User: The target is the single-stranded DNA-binding protein from a Candidatus Competibacteraceae bacterium.

Target sequence: MTMQISAHGRLGKAPREIPTKTGTTMCSASIAVSVPLSRGDDTDTQWFDILAFGRTAEQLLRHQAGDMVNVFGSVQINRWQSNGETKQNWQIVVEALLSARTTRPGKRKASQRTTQPEFDDALNF

Starting minibinder: SLTMEYIIQIIRALLKGDEDRKGKWMAKFAMYVKNRRAREAGSFSEELLIEAVAAVEEVVEVLEGMSKDELEENAKELEANQ

Co-folded model of the target and the binder:
Amino acid sequence: MTMQISAHGRLGKAPREIPTKTGTTMCSASIAVSVPLSRGDDTDTQWFDILAFGRTAEQLLRHQAGDMVNVFGSVQINRWQSNGETKQNWQIVVEALLSARTTRPGKRKASQRTTQPEFDDALNF
Amino acid sequence: SLTMEYIIQIIRALLKGDEDRKGKWMAKFAMYVKNRRAREAGSFSEELLIEAVAAVEEVVEVLEGMSKDELEENAKELEANQ
């Protein structure tokens, strides 16, 4: 991964905790970032799906829909074909998060899962 | 392949004892797995993400059971096949 991004935007839906076997906190969300267009004063909205891990995920879970955040992290772009149309989704794996809520002390969370899942699906690529 | 690259990077993090780097690469791998399974929608559903995370955790659990020498040998073999 070579592209790093700093993006300032508004959370779409409330952040969601993602269950893990190990009890490591993971959090998914989306952010809407306004970007200027090259003509006039027009703007567009670029959506990013974001995924956070560990302490950053704990920080993100304290937020609500509509909160303004700065997200720093690594970019992935998912592109696929649908009915002859190329579609894409911009995604950030969060490395750092800044907002009004990031100054509160973190809390440790209990493990969400203790069950071992089956080994095989990700390895069959 | 990208799967090989993600596994190589996780092995490198394990060899260095770098938990933050391990977590970052696990998150990247999980996002990739989710996307490959849900080709028509980049964030198709939360259930696909949950399943992808679980699958990546299983891979990492296997790698964590390996010795340093086994990890180095696997990384070398994967790099040779890229």

Reply: All structures and binding effects here are computed; none come from measurements.

User: In the first trial, what do the binder replacements R37->L, E46->I and E57->S do to predicted binding?

Reply: They weaken it greatly, so the starting design remains the baseline, the best so far. In helix 3, E46 had a salt bridge to target R16, and E57 hydrogen-bonded to target K21 and T22. R37, in helix 2, had no stable contact. The variant has no reliable placement, and no single replacement can be blamed.

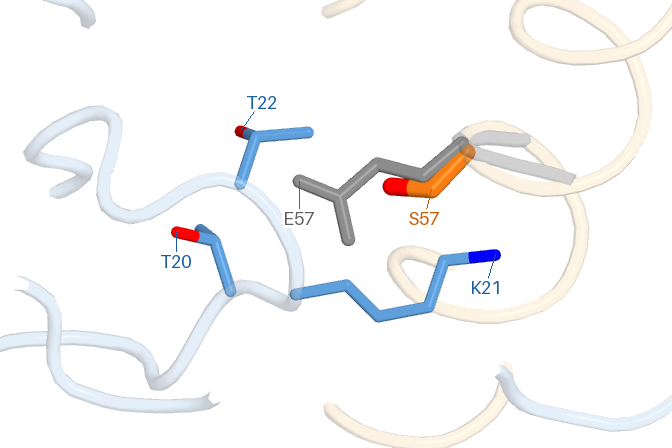
E57->S overlaid on the starting pose near target T20, K21 and T22, with the old side chain gray, the new orange and target residues blue. In every panel, a dashed line is a polar contact in that particular model; a bond that most other predictions lack is treated as absent in the text.

User: Is the E40->D variant predicted to bind more strongly than the baseline?

Reply: No, about equally, and the baseline stands. E40, in helix 2, only grazes target W80. The shorter aspartate gives up that touch, which apparently matters little.

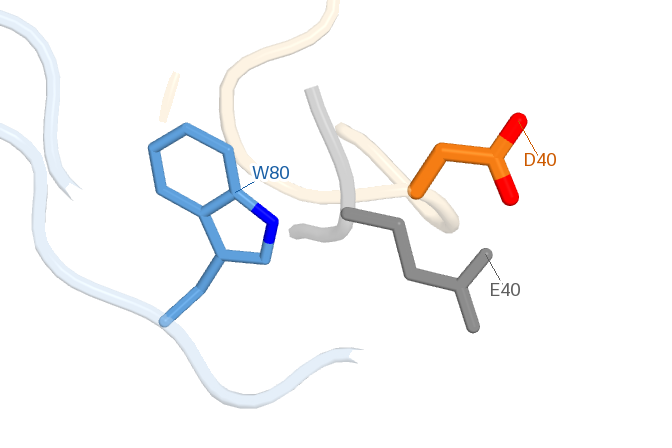
E40->D beside target W80.

User: True or false: A27->V would cost the binder some predicted binding.

Reply: True, a great deal, so alanine stays. A27, in helix 2, rests against L51 on a target strand. With valine, the binder finds no dependable position, perhaps because a branched side chain crowds a snug fit.

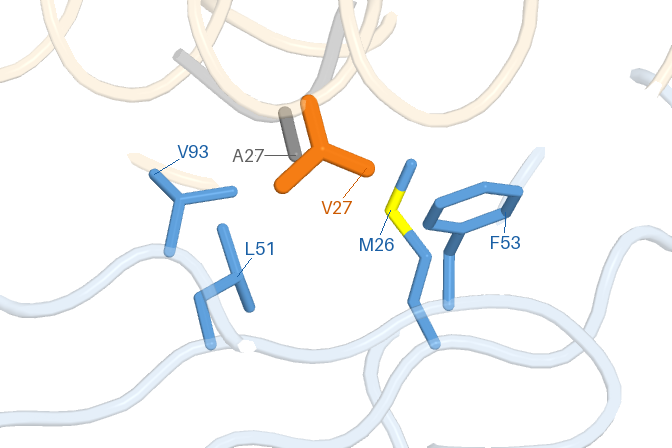
A27->V among target M26, L51, F53 and V93.

User: How does W25->F affect the computed thermodynamic favourability of binding?

Reply: It is essentially unaffected, and W25 stays. Neither aromatic ring at this helix 2 position holds a target contact. Binder Y32 gains a backbone hydrogen bond with target Q76, without evident benefit.

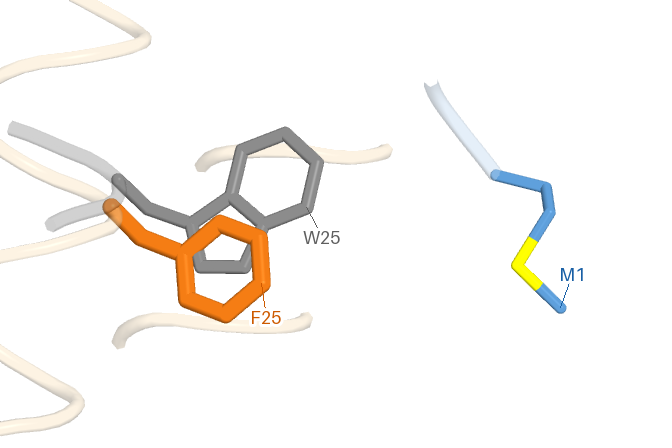
W25->F with target M1.

User: What does E19->D do to binding?

Reply: Nothing notable is predicted, so E19 stays. Both acidic side chains, in helix 2, lack lasting target contacts. The bond between binder Y32 and target Q76 appears here too.

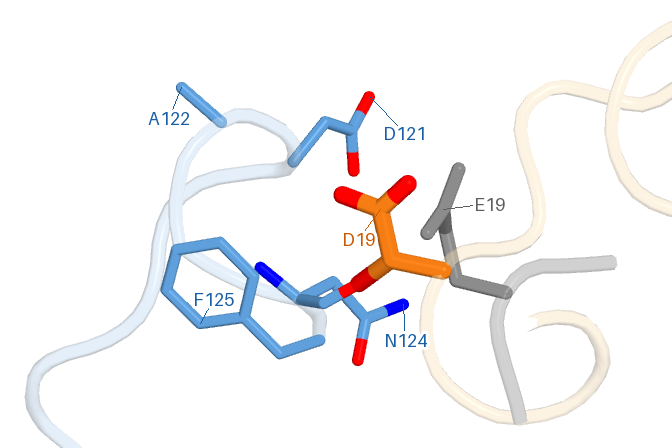
E19->D with target D121, A122, N124 and F125.

User: Is the I50->D variant a stronger binder than the baseline?

Reply: Yes, it is predicted to be much stronger, and it becomes the baseline. I50, in helix 3, lay against target P19. Aspartate instead forms a salt bridge with R16 in that same target loop, suggesting that a negative charge suits this spot better than a hydrocarbon. Binder R39 also gains a hydrogen bond to target N78, while binder L49 leaves target L51.

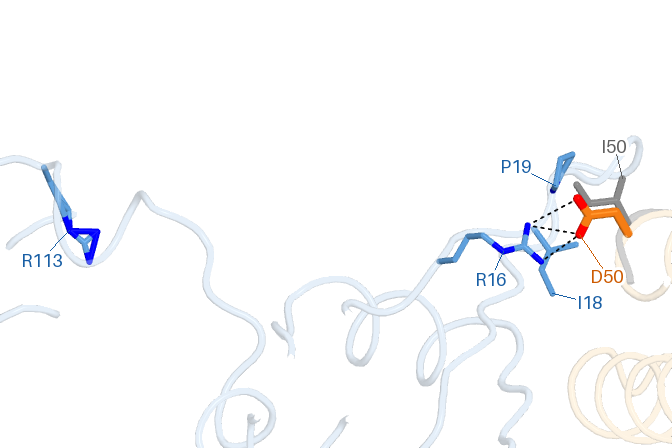
I50->D near target R16, I18 and P19.

User: True or false: Y32->T, R39->S and D50->E together would cost some binding.

Reply: True, the prediction is weaker, and none is kept. In helix 2, T32 hydrogen-bonds to target Q76, which tyrosine only brushed. E50 retains the bridge to target R16 and reaches target P19. However, the short S39 loses arginine's hydrogen bond to target N78 and most of its contact with target W80. That could explain the decline, though the effects cannot be separated.

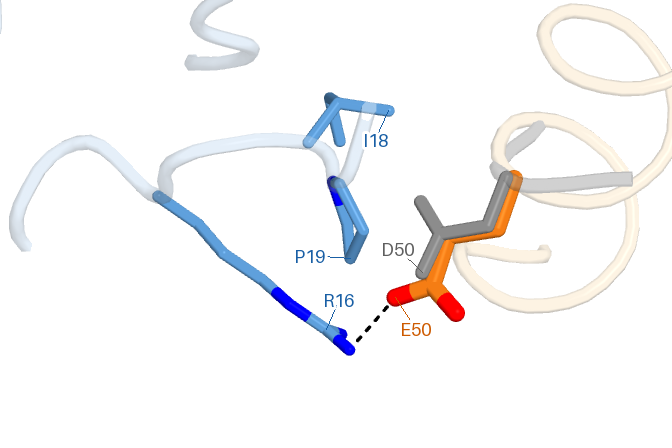
D50->E near target R16, I18 and P19.

User: How is the favourability of binding affected by E46->W?

Reply: It goes down in the prediction, leaving the baseline unchanged. Glutamate lies along target R16 and pairs with its charge. Tryptophan loses the pairing and spreads over target K13, R16 and S28, where its bulky ring may be a poor match for polar surroundings.

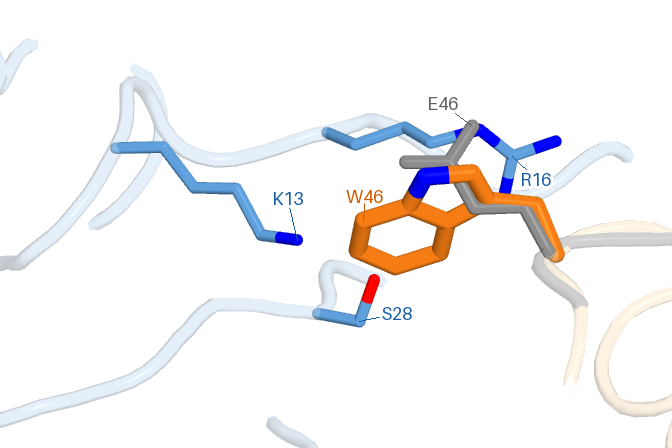
E46->W with target K13, R16 and S28.

User: What does E46->A do to binding?

Reply: Predicted binding holds steady, and E46 stays. Alanine scarcely reaches target R16, so this salt bridge seems dispensable, perhaps because binder D50 also pairs with that arginine. Tryptophan's problem is therefore more likely bulk than lost charge.

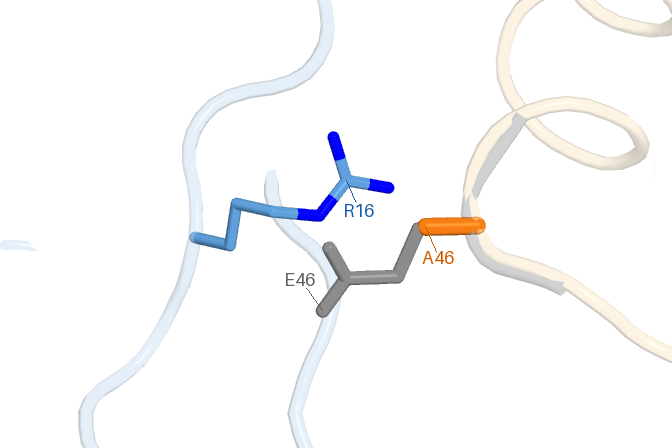
E46->A beside target R16.

User: Is the variant with K24->L, A27->V and K34->N stronger than the baseline?

Reply: No, it is predicted to be far weaker, and is set aside. In helix 2, L24 keeps lysine's contacts with target F53 and E95, while N34 loses a faint touch on target Q91. V27 adds target M26 and F53 to alanine's partners, L51 and V93, but extra contacts need not mean a better fit. Valine is a suspect given its earlier result, although this trial cannot isolate it.

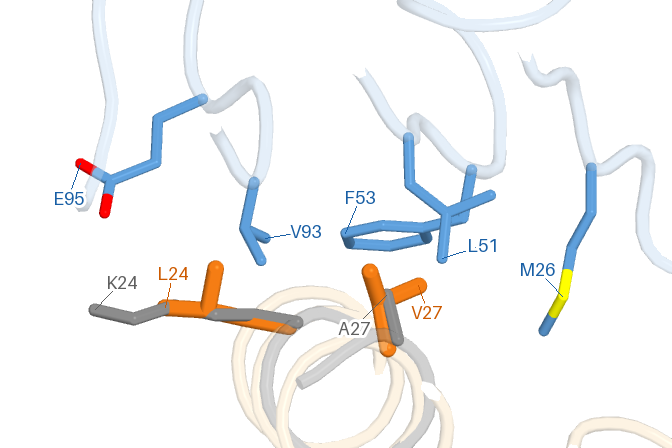
A27->V and K24->L with target M26, L51, F53, V93 and E95.

User: True or false: K24->I would cost some binding.

Reply: True, predicted binding falls, so lysine stays. K24 lies against both F53 and E95 on the target's strands. Isoleucine keeps only E95, and offers that acidic residue no positive charge. Binder M26 picks up target F53, evidently without compensating.

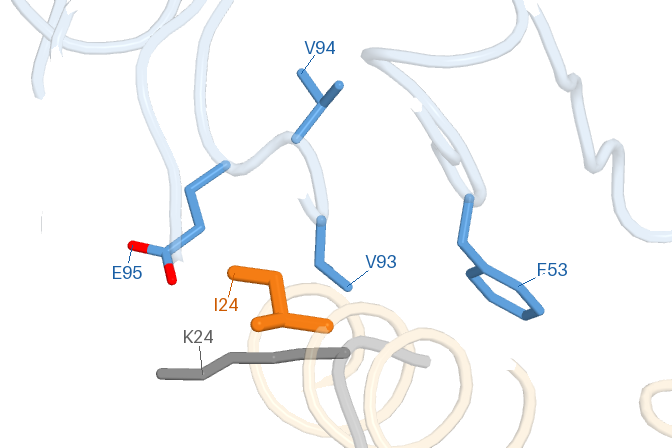
K24->I near target F53, V93 and E95.

User: How does K24->S affect the favourability of binding?

Reply: Computed favourability goes down, and the baseline stands. Serine touches target F53 but loses E95. Together with isoleucine, this suggests that lysine's reach, and possibly its charge, suits the site.

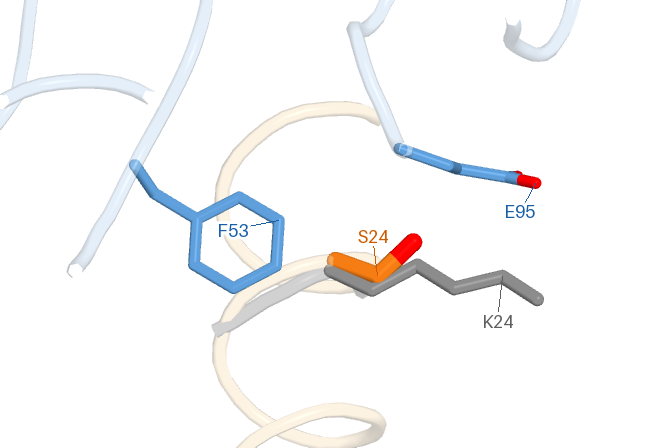
K24->S with target F53 and E95.

User: What does K34->T do to binding?

Reply: It sharply weakens predicted binding, so K34 stays. Lysine only skims target Q91, threonine makes no lasting contact, and binder D50 gains a contact with target P19. These small shifts do not explain so large a drop.

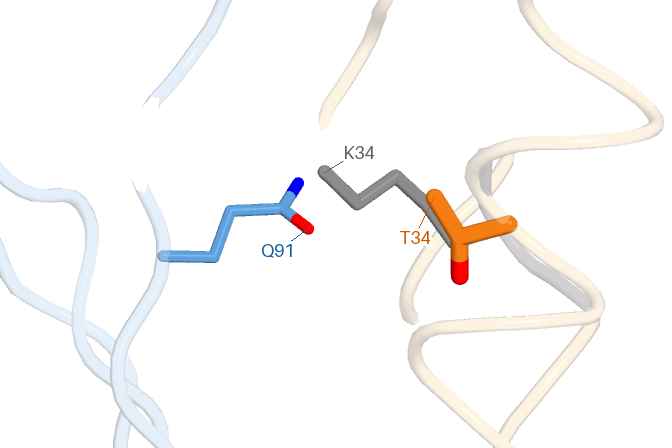
K34->T near target Q91.

User: Is the variant with E57->S alone stronger than the baseline?

Reply: Yes, it is predicted to be stronger and becomes the baseline. Glutamate lay along the target loop from T20 to T22, hydrogen-bonding to K21 and T22. Serine keeps only a contact with K21, and binder E61 loses its salt bridge to that lysine. However, binder M26 and V60 now reach target T22, and binder A27 meets target M26. The smaller side chain may let the loop settle against the binder. The first trial, on a different baseline, gave no sign of this benefit.

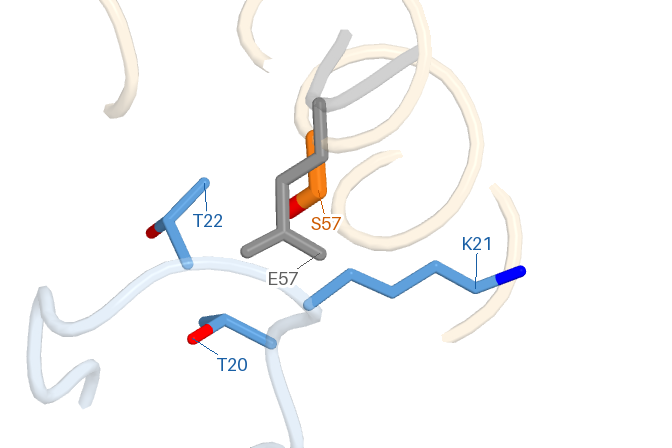
E57->S beside target T20, K21 and T22.

User: True or false: E58->N would cost some binding.

Reply: True, the predicted loss is large, and E58 stays. This helix 3 glutamate formed a salt bridge with target K21. With neutral asparagine, the binder sits differently, and N58 hydrogen-bonds to target S6 instead. The charge pair may help set the binder's position.

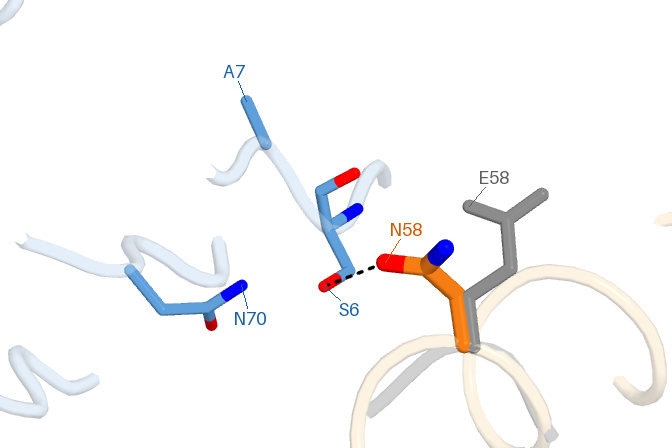
E58->N near target S6, A7 and N70, with the baseline binder overlaid on the variant's pose.

User: How do A38->V, S43->E and E64->M affect the favourability of binding?

Reply: It goes up in the prediction, and all three enter the baseline. In helix 2, V38 rests on target W80, where alanine had no firm contact. E43, in a loop, grazes that ring, which serine did not engage. In helix 3, M64 sits against target T22, which glutamate hardly reached. Binder N35 also gains hydrogen bonds to target N78, while binder K28 and M31 lose contacts with target Q76. Added nonpolar contact plausibly helps, but no replacement can be credited alone.

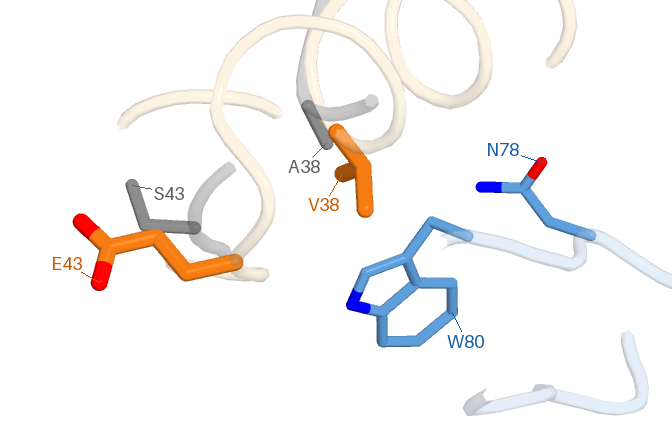
A38->V and S43->E near target N78 and W80.

User: Which design is best overall, and what does this target want?

Reply: The best carries A38->V, S43->E, I50->D, E57->S and E64->M. It has a confidently modelled interface and is predicted to bind far better than the start.

Final sequence: SLTMEYIIQIIRALLKGDEDRKGKWMAKFAMYVKNRRVREAGEFSEELLDEAVAAVSEVVEVLMGMSKDELEENAKELEANQ

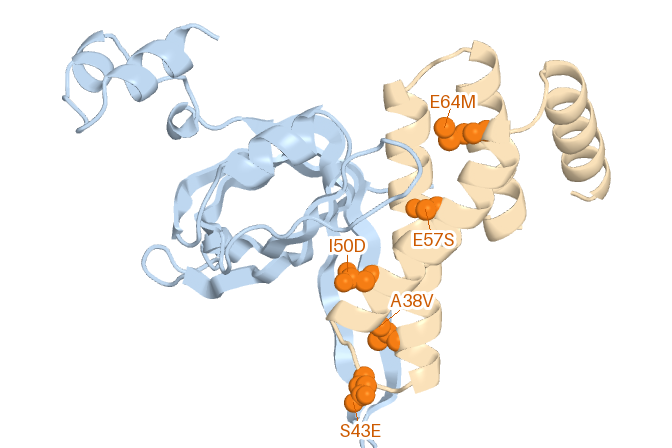
The final complex, with the target pale blue, the binder pale orange and side chains that differ from the start as orange spheres.

Along binder helix 2, the predictions favor a small alanine at 27 against target L51 and F53, and a long lysine at 24 beside target F53 and E95. They also favor keeping K34, for unclear reasons. Binder K28, M31, N35 and R39 supply hydrogen bonds and packing along the target's strands, and V38 covers target W80, though none is tested alone.

Along helix 3, they favor aspartate at 50 for target R16, glutamate at 58 near target K21, and a small serine at 57. Binder L49 and V53 provide nonpolar contact with target I18, as V60 and M64 do with target T22.

The predictions argue against branching at 27, a bulky ring at 46, isoleucine or serine at 24, threonine at 34 and asparagine at 58, even where a replacement adds contacts.